The target is a helix-turn-helix domain-containing protein from Agathobaculum.

Target sequence: MKTIKKYREARGIKQVDLAAQFGVAQPTVVKWESEGGYPPSRVMPDLAAFLGCTIDDLYADEPEKEVS

Starting nanobody, numbered sequentially along the chain: QLQLVESGGGLVQAGGSMRLSCAASGTERIPAMGWHRQAPGKQRELVAKIIFKLKTYDDSVKGRFTISRDNTKNTVYLQMNSLKVEDTAVYYCAAEGYGITPKTYWGQGTQVTVSS

Folding the sequences together gives this model.
């Protein structure tokens, strides 16, 4: 889910810090952020809250440019 | 609406300690809270930020300052130990809202003066 990286970087959070927050290794976060990667479904509510967005925001496919 | 109310601050001698508090009013969820400071003739700089259990600090305050948050009161704290004259600044509470370009809410600021 590339949206995870997008929101993580907007919040100023490093991959290692996200990994520590969820008790996983940094390579696991790299996989979550990759094309076609997904965290476990049970993690999604807390992940969205941590990143300061909604679950729908994380599932949004590639918002390249905002429509006004 | 989100309002931030800072308390604490004042005059303290070098080597001393001080605790700042900032309470957020309202029912909005606040993903991140933190403290910034602005010394005379300098730009406002980040001191510390907390997101759940994640705490980040400016290098100049690591090991001396501790940020914490009480989620039941929606209140953030800054414990400042081993204070130095260069810590003298106006300290601002900050809260970051939701989204990709989150809006930042600011408190009024509280003066911290460290005398030698």
């Amino acid at each position: 889910m590339k949206t995870i990286k997008k929101y993580r970087e907007a919040r100023g959070i490093k991959q290692v810090d996200l990994a520590a927050q969820f008790g996983v290794a940094q390579p696991t976060v790299v996989k979550w952020e990759s094309e076609g990667g997904y965290p476990p479904s049970r993690v999604m509510p807390d992940l969205a809250a941590f990143l300061g967005c909604t679950i729908d925001d994380l599932y949004a496919d590639e918002p390249e440019k905002e429509v006004s | 609406q989100l309002q931030l109310v800072e308390s604490g601050g004042g005059l303290v001698q070098a080597g001393g300690s001080m605790r700042l508090s900032c309470a957020a009013s309202g029912t909005e969820r606040i993903p991140a809270m933190g403290w910034h400071r602005q010394a005379p003739g300098k730009q406002r700089e980040l001191v510390a930020k907390i997101i759940f259990k994640l705490k980040t600090y400016d290098d100049s305050v690591k090991g001396r300052f501790t940020i914490s948050r009480d989620n039941t009161k929606n209140t953030v704290y800054l414990q400042m130990n081993s204070l130095k004259v260069e810590d003298t600044a106006v300290y601002y509470c900050a809260a970051e809202g939701y989204g990709i370009t989150p809006k930042t809410y600011w408190g009024q600021g509280t003066q911290v003066t460290v005398s030698s």

All structures and effects described here come from computation, and none has been measured in an experiment.

Round 1 makes F52M in CDR2, and the variant ranks higher than the start. The starting nanobody cannot be placed reliably on the target, whereas the variant settles with M52 against target F50. A flexible methionine may fit beside that ring more easily than a rigid phenylalanine, though there are no earlier contacts to compare. This variant becomes the template, the design on which further edits are made.

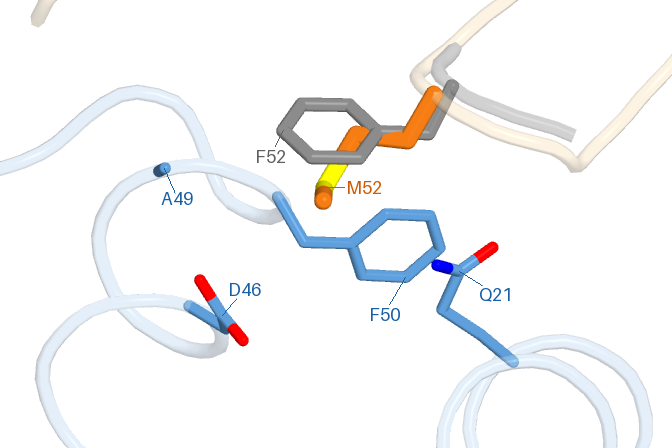
F52M near target Q21, D46, A49 and F50, with the old side chain in gray, the new one in orange and target residues in blue. Dashes in these pictures mark polar contacts in a single prediction; the description keeps to bonds found in a majority of the models.

Round 2 tries L54E in CDR2, which is expected to hurt badly. In the template, L54 lies against target I13, D17 and F50; with glutamate, no dependable binding mode emerges. A negative charge probably sits poorly beside two hydrophobic side chains and an aspartate. L54 stays.

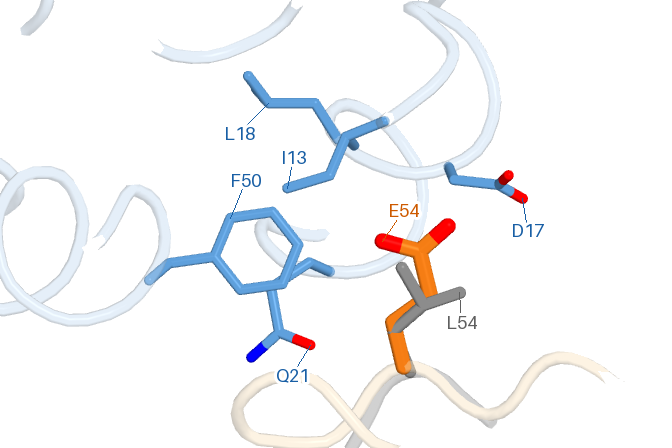
L54E, laid onto the earlier design's pose, with target I13, D17, L18, Q21 and F50.

In round 3, the CDR3 edit G97T ranks far lower. The backbone of G97 hydrogen-bonds to target R11, and the threonine variant has no clear placement. The loop may need a backbone shape that glycine adopts easily and a β-branched residue resists. The edit is dropped.

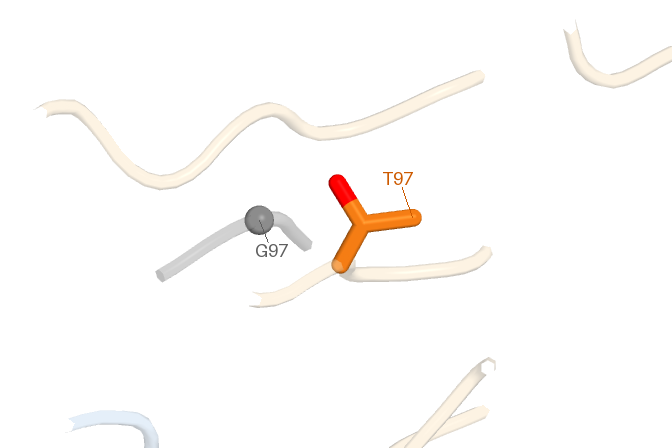
G97T, with no target residue close enough to be drawn.

Round 4 introduces P102V in CDR3 and gives a better predicted binder. P102 touches only target R11, while valine reaches both A10 and R11. Elsewhere, binder I51 gains contact with target R11, and binder L54 loses target I13. A small branched side chain seems to cover this stretch of helix more fully, and removing proline may also relax the loop. V102 joins M52 in the template.

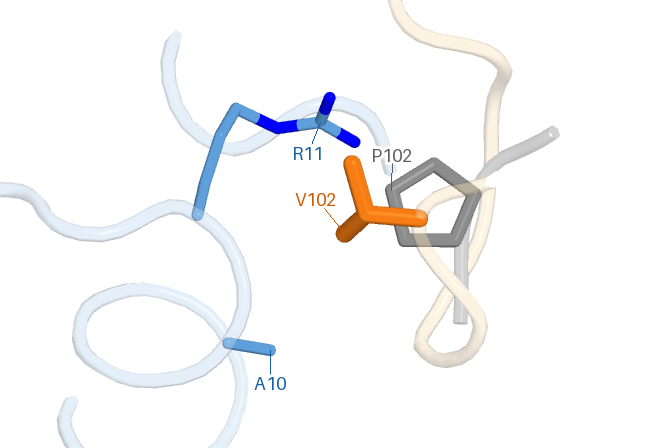
P102V beside target A10 and R11.

Round 5 combines M52P/Y98L, and the pair is predicted to be very harmful. In the template, M52 meets target F50, while Y98 in CDR3 rests on target G52 and C53 and hydrogen-bonds to the C53 backbone. The variant cannot be positioned with confidence. Proline could distort CDR2, and leucine lacks the tyrosine's ring and hydroxyl, but this round does not separate the two effects. Neither edit is kept.

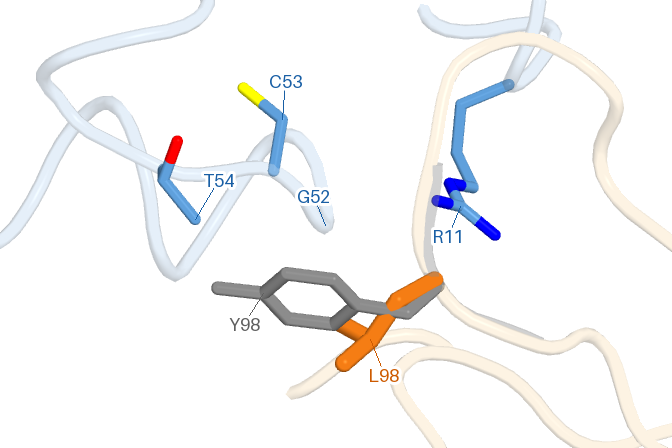
Y98L with target R11, G52, C53 and T54.

Round 6, I51T/V102I, ranks far below the template. I51 in CDR2 contacts target R11, I13 and F50, of which the smaller, more polar threonine retains only F50. At binder position 102, isoleucine keeps target R11 but gives up A10. Both sites lose packing, so either could account for the decline, and the template is unchanged.

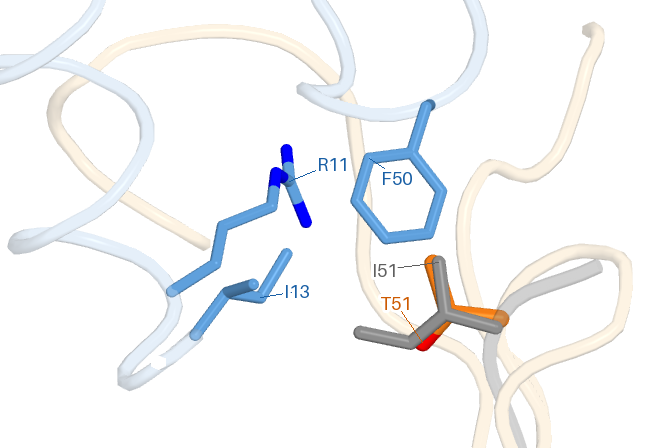
I51T with target R11, I13 and F50.

Round 7 tests P31W in CDR1, yielding a poorer predicted binder. Proline sits against target R11 and G52. Tryptophan keeps both, adds target L51 and hydrogen-bonds to the backbone of target A49 and F50. Binder Y98 also gains contact with target A49, and binder G99 a backbone hydrogen bond to R11. However, target R11 loses its salt bridge with binder E96, its packing with binder I51 and the hydrogen bond from binder K49 to its backbone. The bulky ring may cost more around R11 than it gains nearby, and P31 stays.

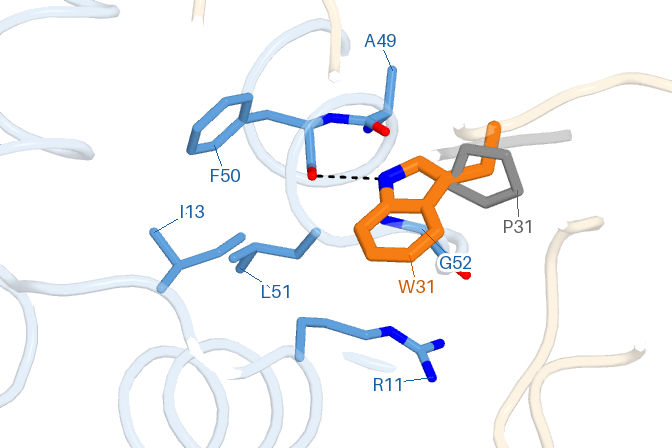
P31W among target R11, I13, A49, F50, L51 and G52.

In round 8, Y98Q is predicted to be harmless, ranking about level with the template. Glutamine still touches target G52 but loses both the packing and the hydrogen bond with target C53. Those tyrosine contacts therefore appear dispensable here. With no clear gain, the template keeps Y98.

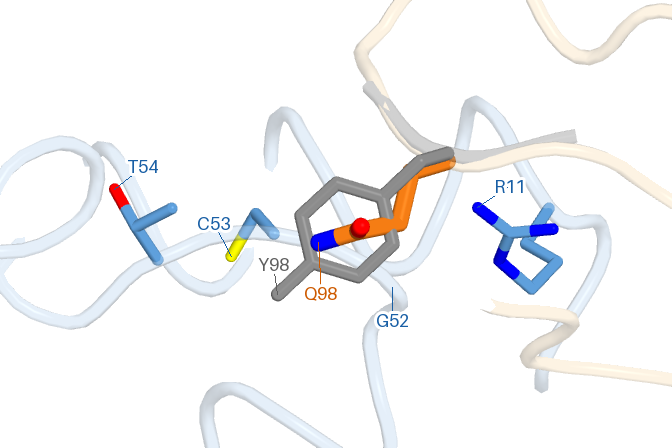
Y98Q near target R11, G52, C53 and T54.

Round 9 makes V102W, which is expected to hurt severely. Valine fits against target A10 and R11, whereas the tryptophan variant finds no convincing position on the target. The indole is probably too large for the space beside this helix, and V102 remains.

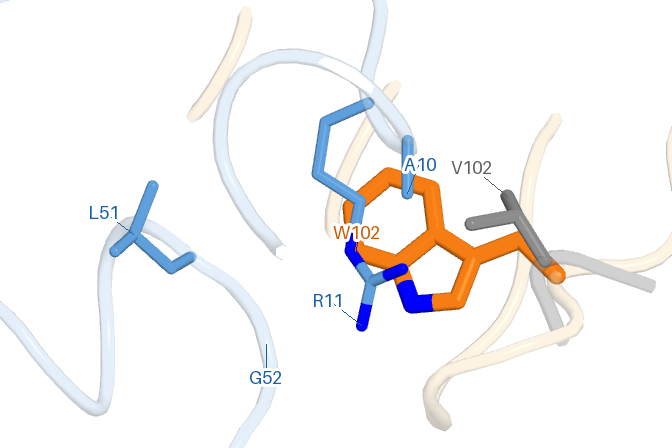
V102W with target A10, R11, L51 and G52.

Round 10 brings G99L to CDR3, and it ranks far lower. G99 forms a backbone-to-backbone hydrogen bond with target G52; with leucine, the arrangement of the complex becomes uncertain. Such a close approach of two main chains may leave little room for a side chain. The glycine is retained.

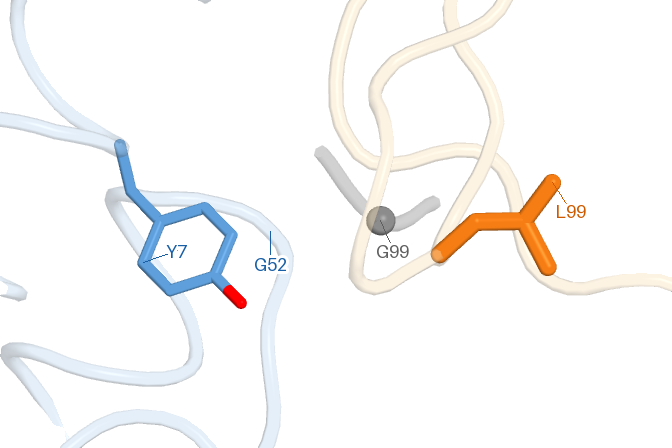
G99L near target Y7 and G52.

Round 11 pairs K49R/Y98F and produces a much better predicted binder. R49 in CDR2 hydrogen-bonds to the backbone of target R11, as the lysine does. F98 gives up the tyrosine's hydrogen bond but extends its packing from target G52 and C53 to T54. Binder G99 gains a backbone hydrogen bond to target R11, while binder I51 loses contact with that residue. The plain ring may lie better along the target loop, and arginine may offer better hydrogen-bond geometry, but neither edit can be credited alone. Both enter the template.

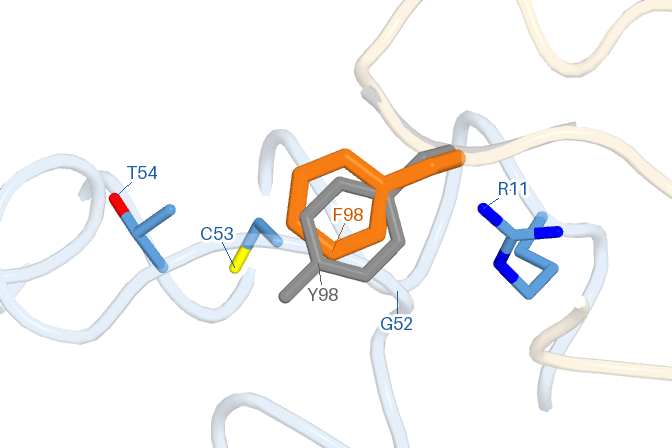
Y98F beside target R11, G52, C53 and T54.

In round 12, F98L leaves the ranking essentially unchanged. Leucine holds on to target G52 but not C53 or T54, and binder R29 gains a hydrogen bond to the backbone of target A49. An aromatic ring thus seems optional at position 98, which points to M52P as the likelier problem in round 5, although the template differs. F98 stays.

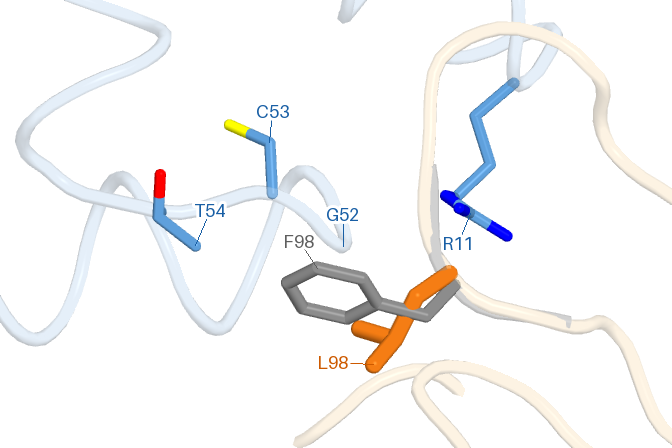
F98L with target R11, G52, C53 and T54.

Round 13 tries L54G/F98Y, a combination predicted to be strongly harmful. Glycine preserves the backbone hydrogen bond to target Q21 but removes the leucine's packing against target D17 and F50. Neighbouring binder K53 loses its own backbone bond to Q21. The restored tyrosine touches target G52 and C53 without reaching T54. Reduced packing in either loop could contribute, and both edits are discarded.

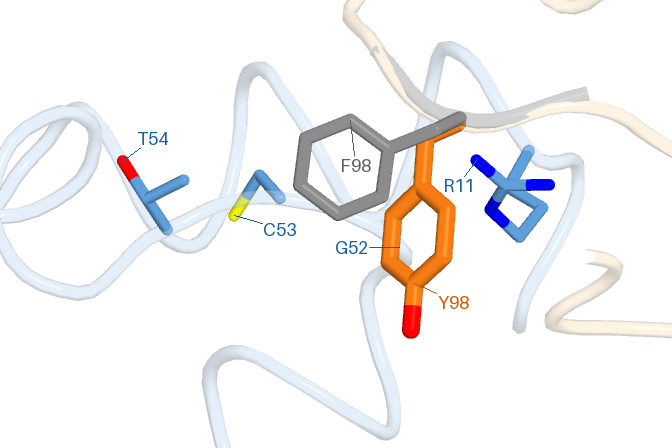
F98Y near target R11, G52, C53 and T54.

Round 14, K53S/V102W, gives a far poorer predicted binder. In the template, K53 in CDR2 leans on target Q21 and bonds to it through the backbone, while V102 covers target A10 and R11. The variant yields no trustworthy complex. V102W alone has the same effect in round 9, so it may be sufficient here, and the effect of K53S remains unknown. Neither is carried forward.

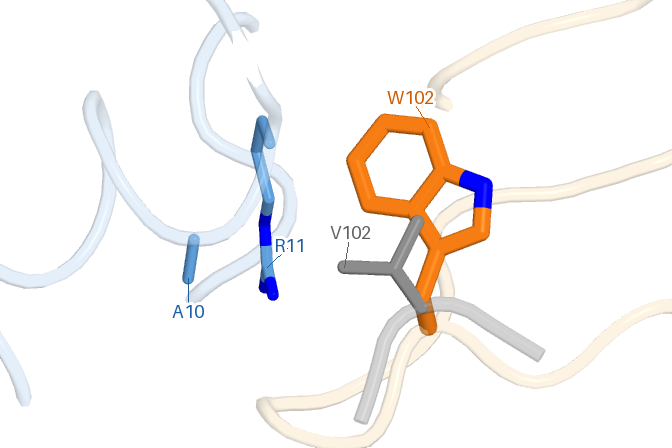
V102W beside target A10 and R11.

In round 15, L54Y ranks lower. Tyrosine maintains the packing with target D17 and F50 and adds a hydrogen bond to D17, but the backbones of binder residues 53 and 54 both lose their bonds to target Q21. Accommodating the larger ring probably shifts CDR2, at a cost the new bond does not repay. The template keeps L54.

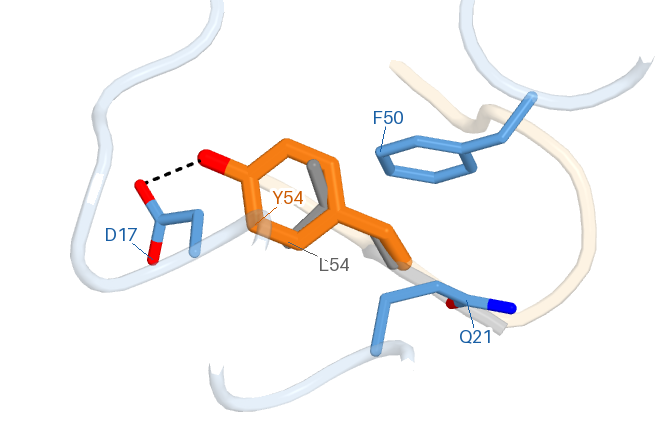
L54Y with target D17, Q21 and F50.

Round 16 tests I100Y in CDR3, which is expected neither to help nor to hurt. Both side chains lie against target K6, Y7 and A10. This face of the helix appears open enough to accept either an aliphatic or an aromatic partner. I100 is retained.

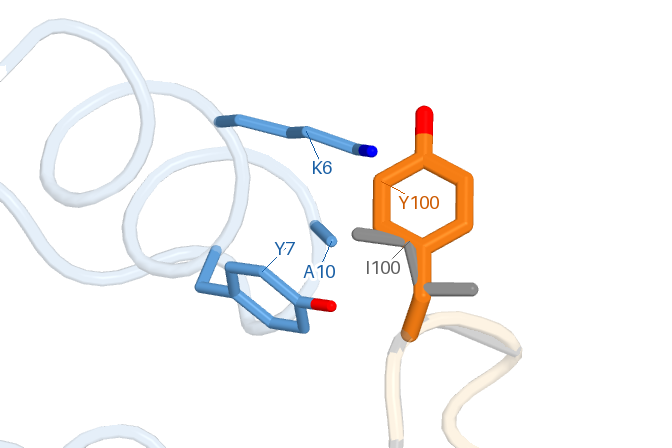
I100Y alongside target K6, Y7 and A10.

Round 17 makes M52L, and the edit is predicted to be harmful. In the current template, methionine contacts target A49 and F50; leucine contacts Q21 and F50 instead. As in round 15, binder K53 and L54 lose their backbone hydrogen bonds to target Q21. The branched side chain may crowd Q21 where the slender methionine extends toward A49. M52 stays.

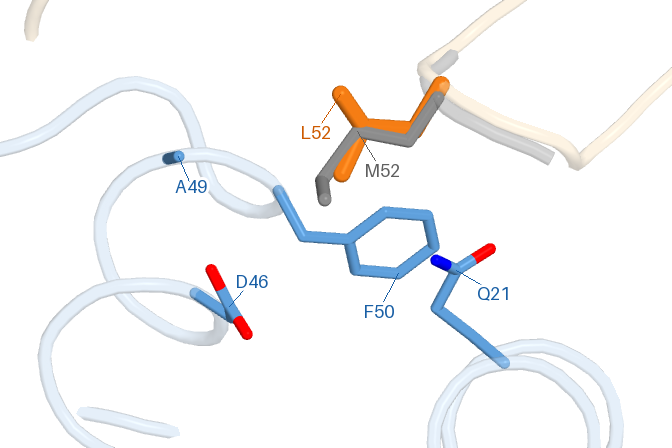
M52L near target Q21, D46, A49 and F50.

The best design of the series is the template from round 11, carrying K49R/F52M/Y98F/P102V. It ranks far higher than the start, and its interface is predicted with moderate confidence.

Final sequence: QLQLVESGGGLVQAGGSMRLSCAASGTERIPAMGWHRQAPGKQRELVARIIMKLKTYDDSVKGRFTISRDNTKNTVYLQMNSLKVEDTAVYYCAAEGFGITVKTYWGQGTQVTVSS

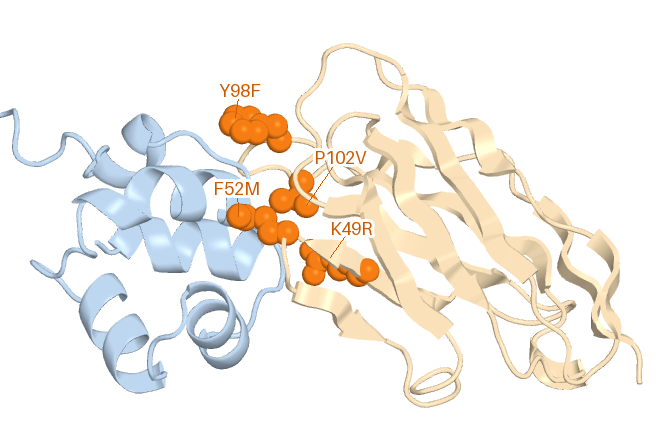
The whole final complex, with the target in pale blue, the binder in pale orange and the side chains that differ from the start as orange spheres.

The predictions favor a binder that surrounds target R11 and covers the hydrophobic patch at target I13 and F50. Around R11, the binder supplies a salt bridge from E96, backbone hydrogen bonds from G97 and G99, a bond from R49 to the target backbone, and compact packing from P31 and V102. At the patch, the favored binder side chains are hydrophobic and medium-sized: I51, an unbranched M52 and L54, arranged so that the backbones of K53 and L54 reach target Q21.

Binder positions 98 and 100 allow more freedom. F98 together with R49 ranks highest, with leucine at 98 about level, and position 100 accepts isoleucine or tyrosine against target K6, Y7 and A10. The predictions argue against replacing the binder's glycines at 97 and 99, placing tryptophan at 31 or 102, or putting an acidic residue at 54. They also disfavor new contacts that come at the expense of the polar bonds to target R11 and Q21.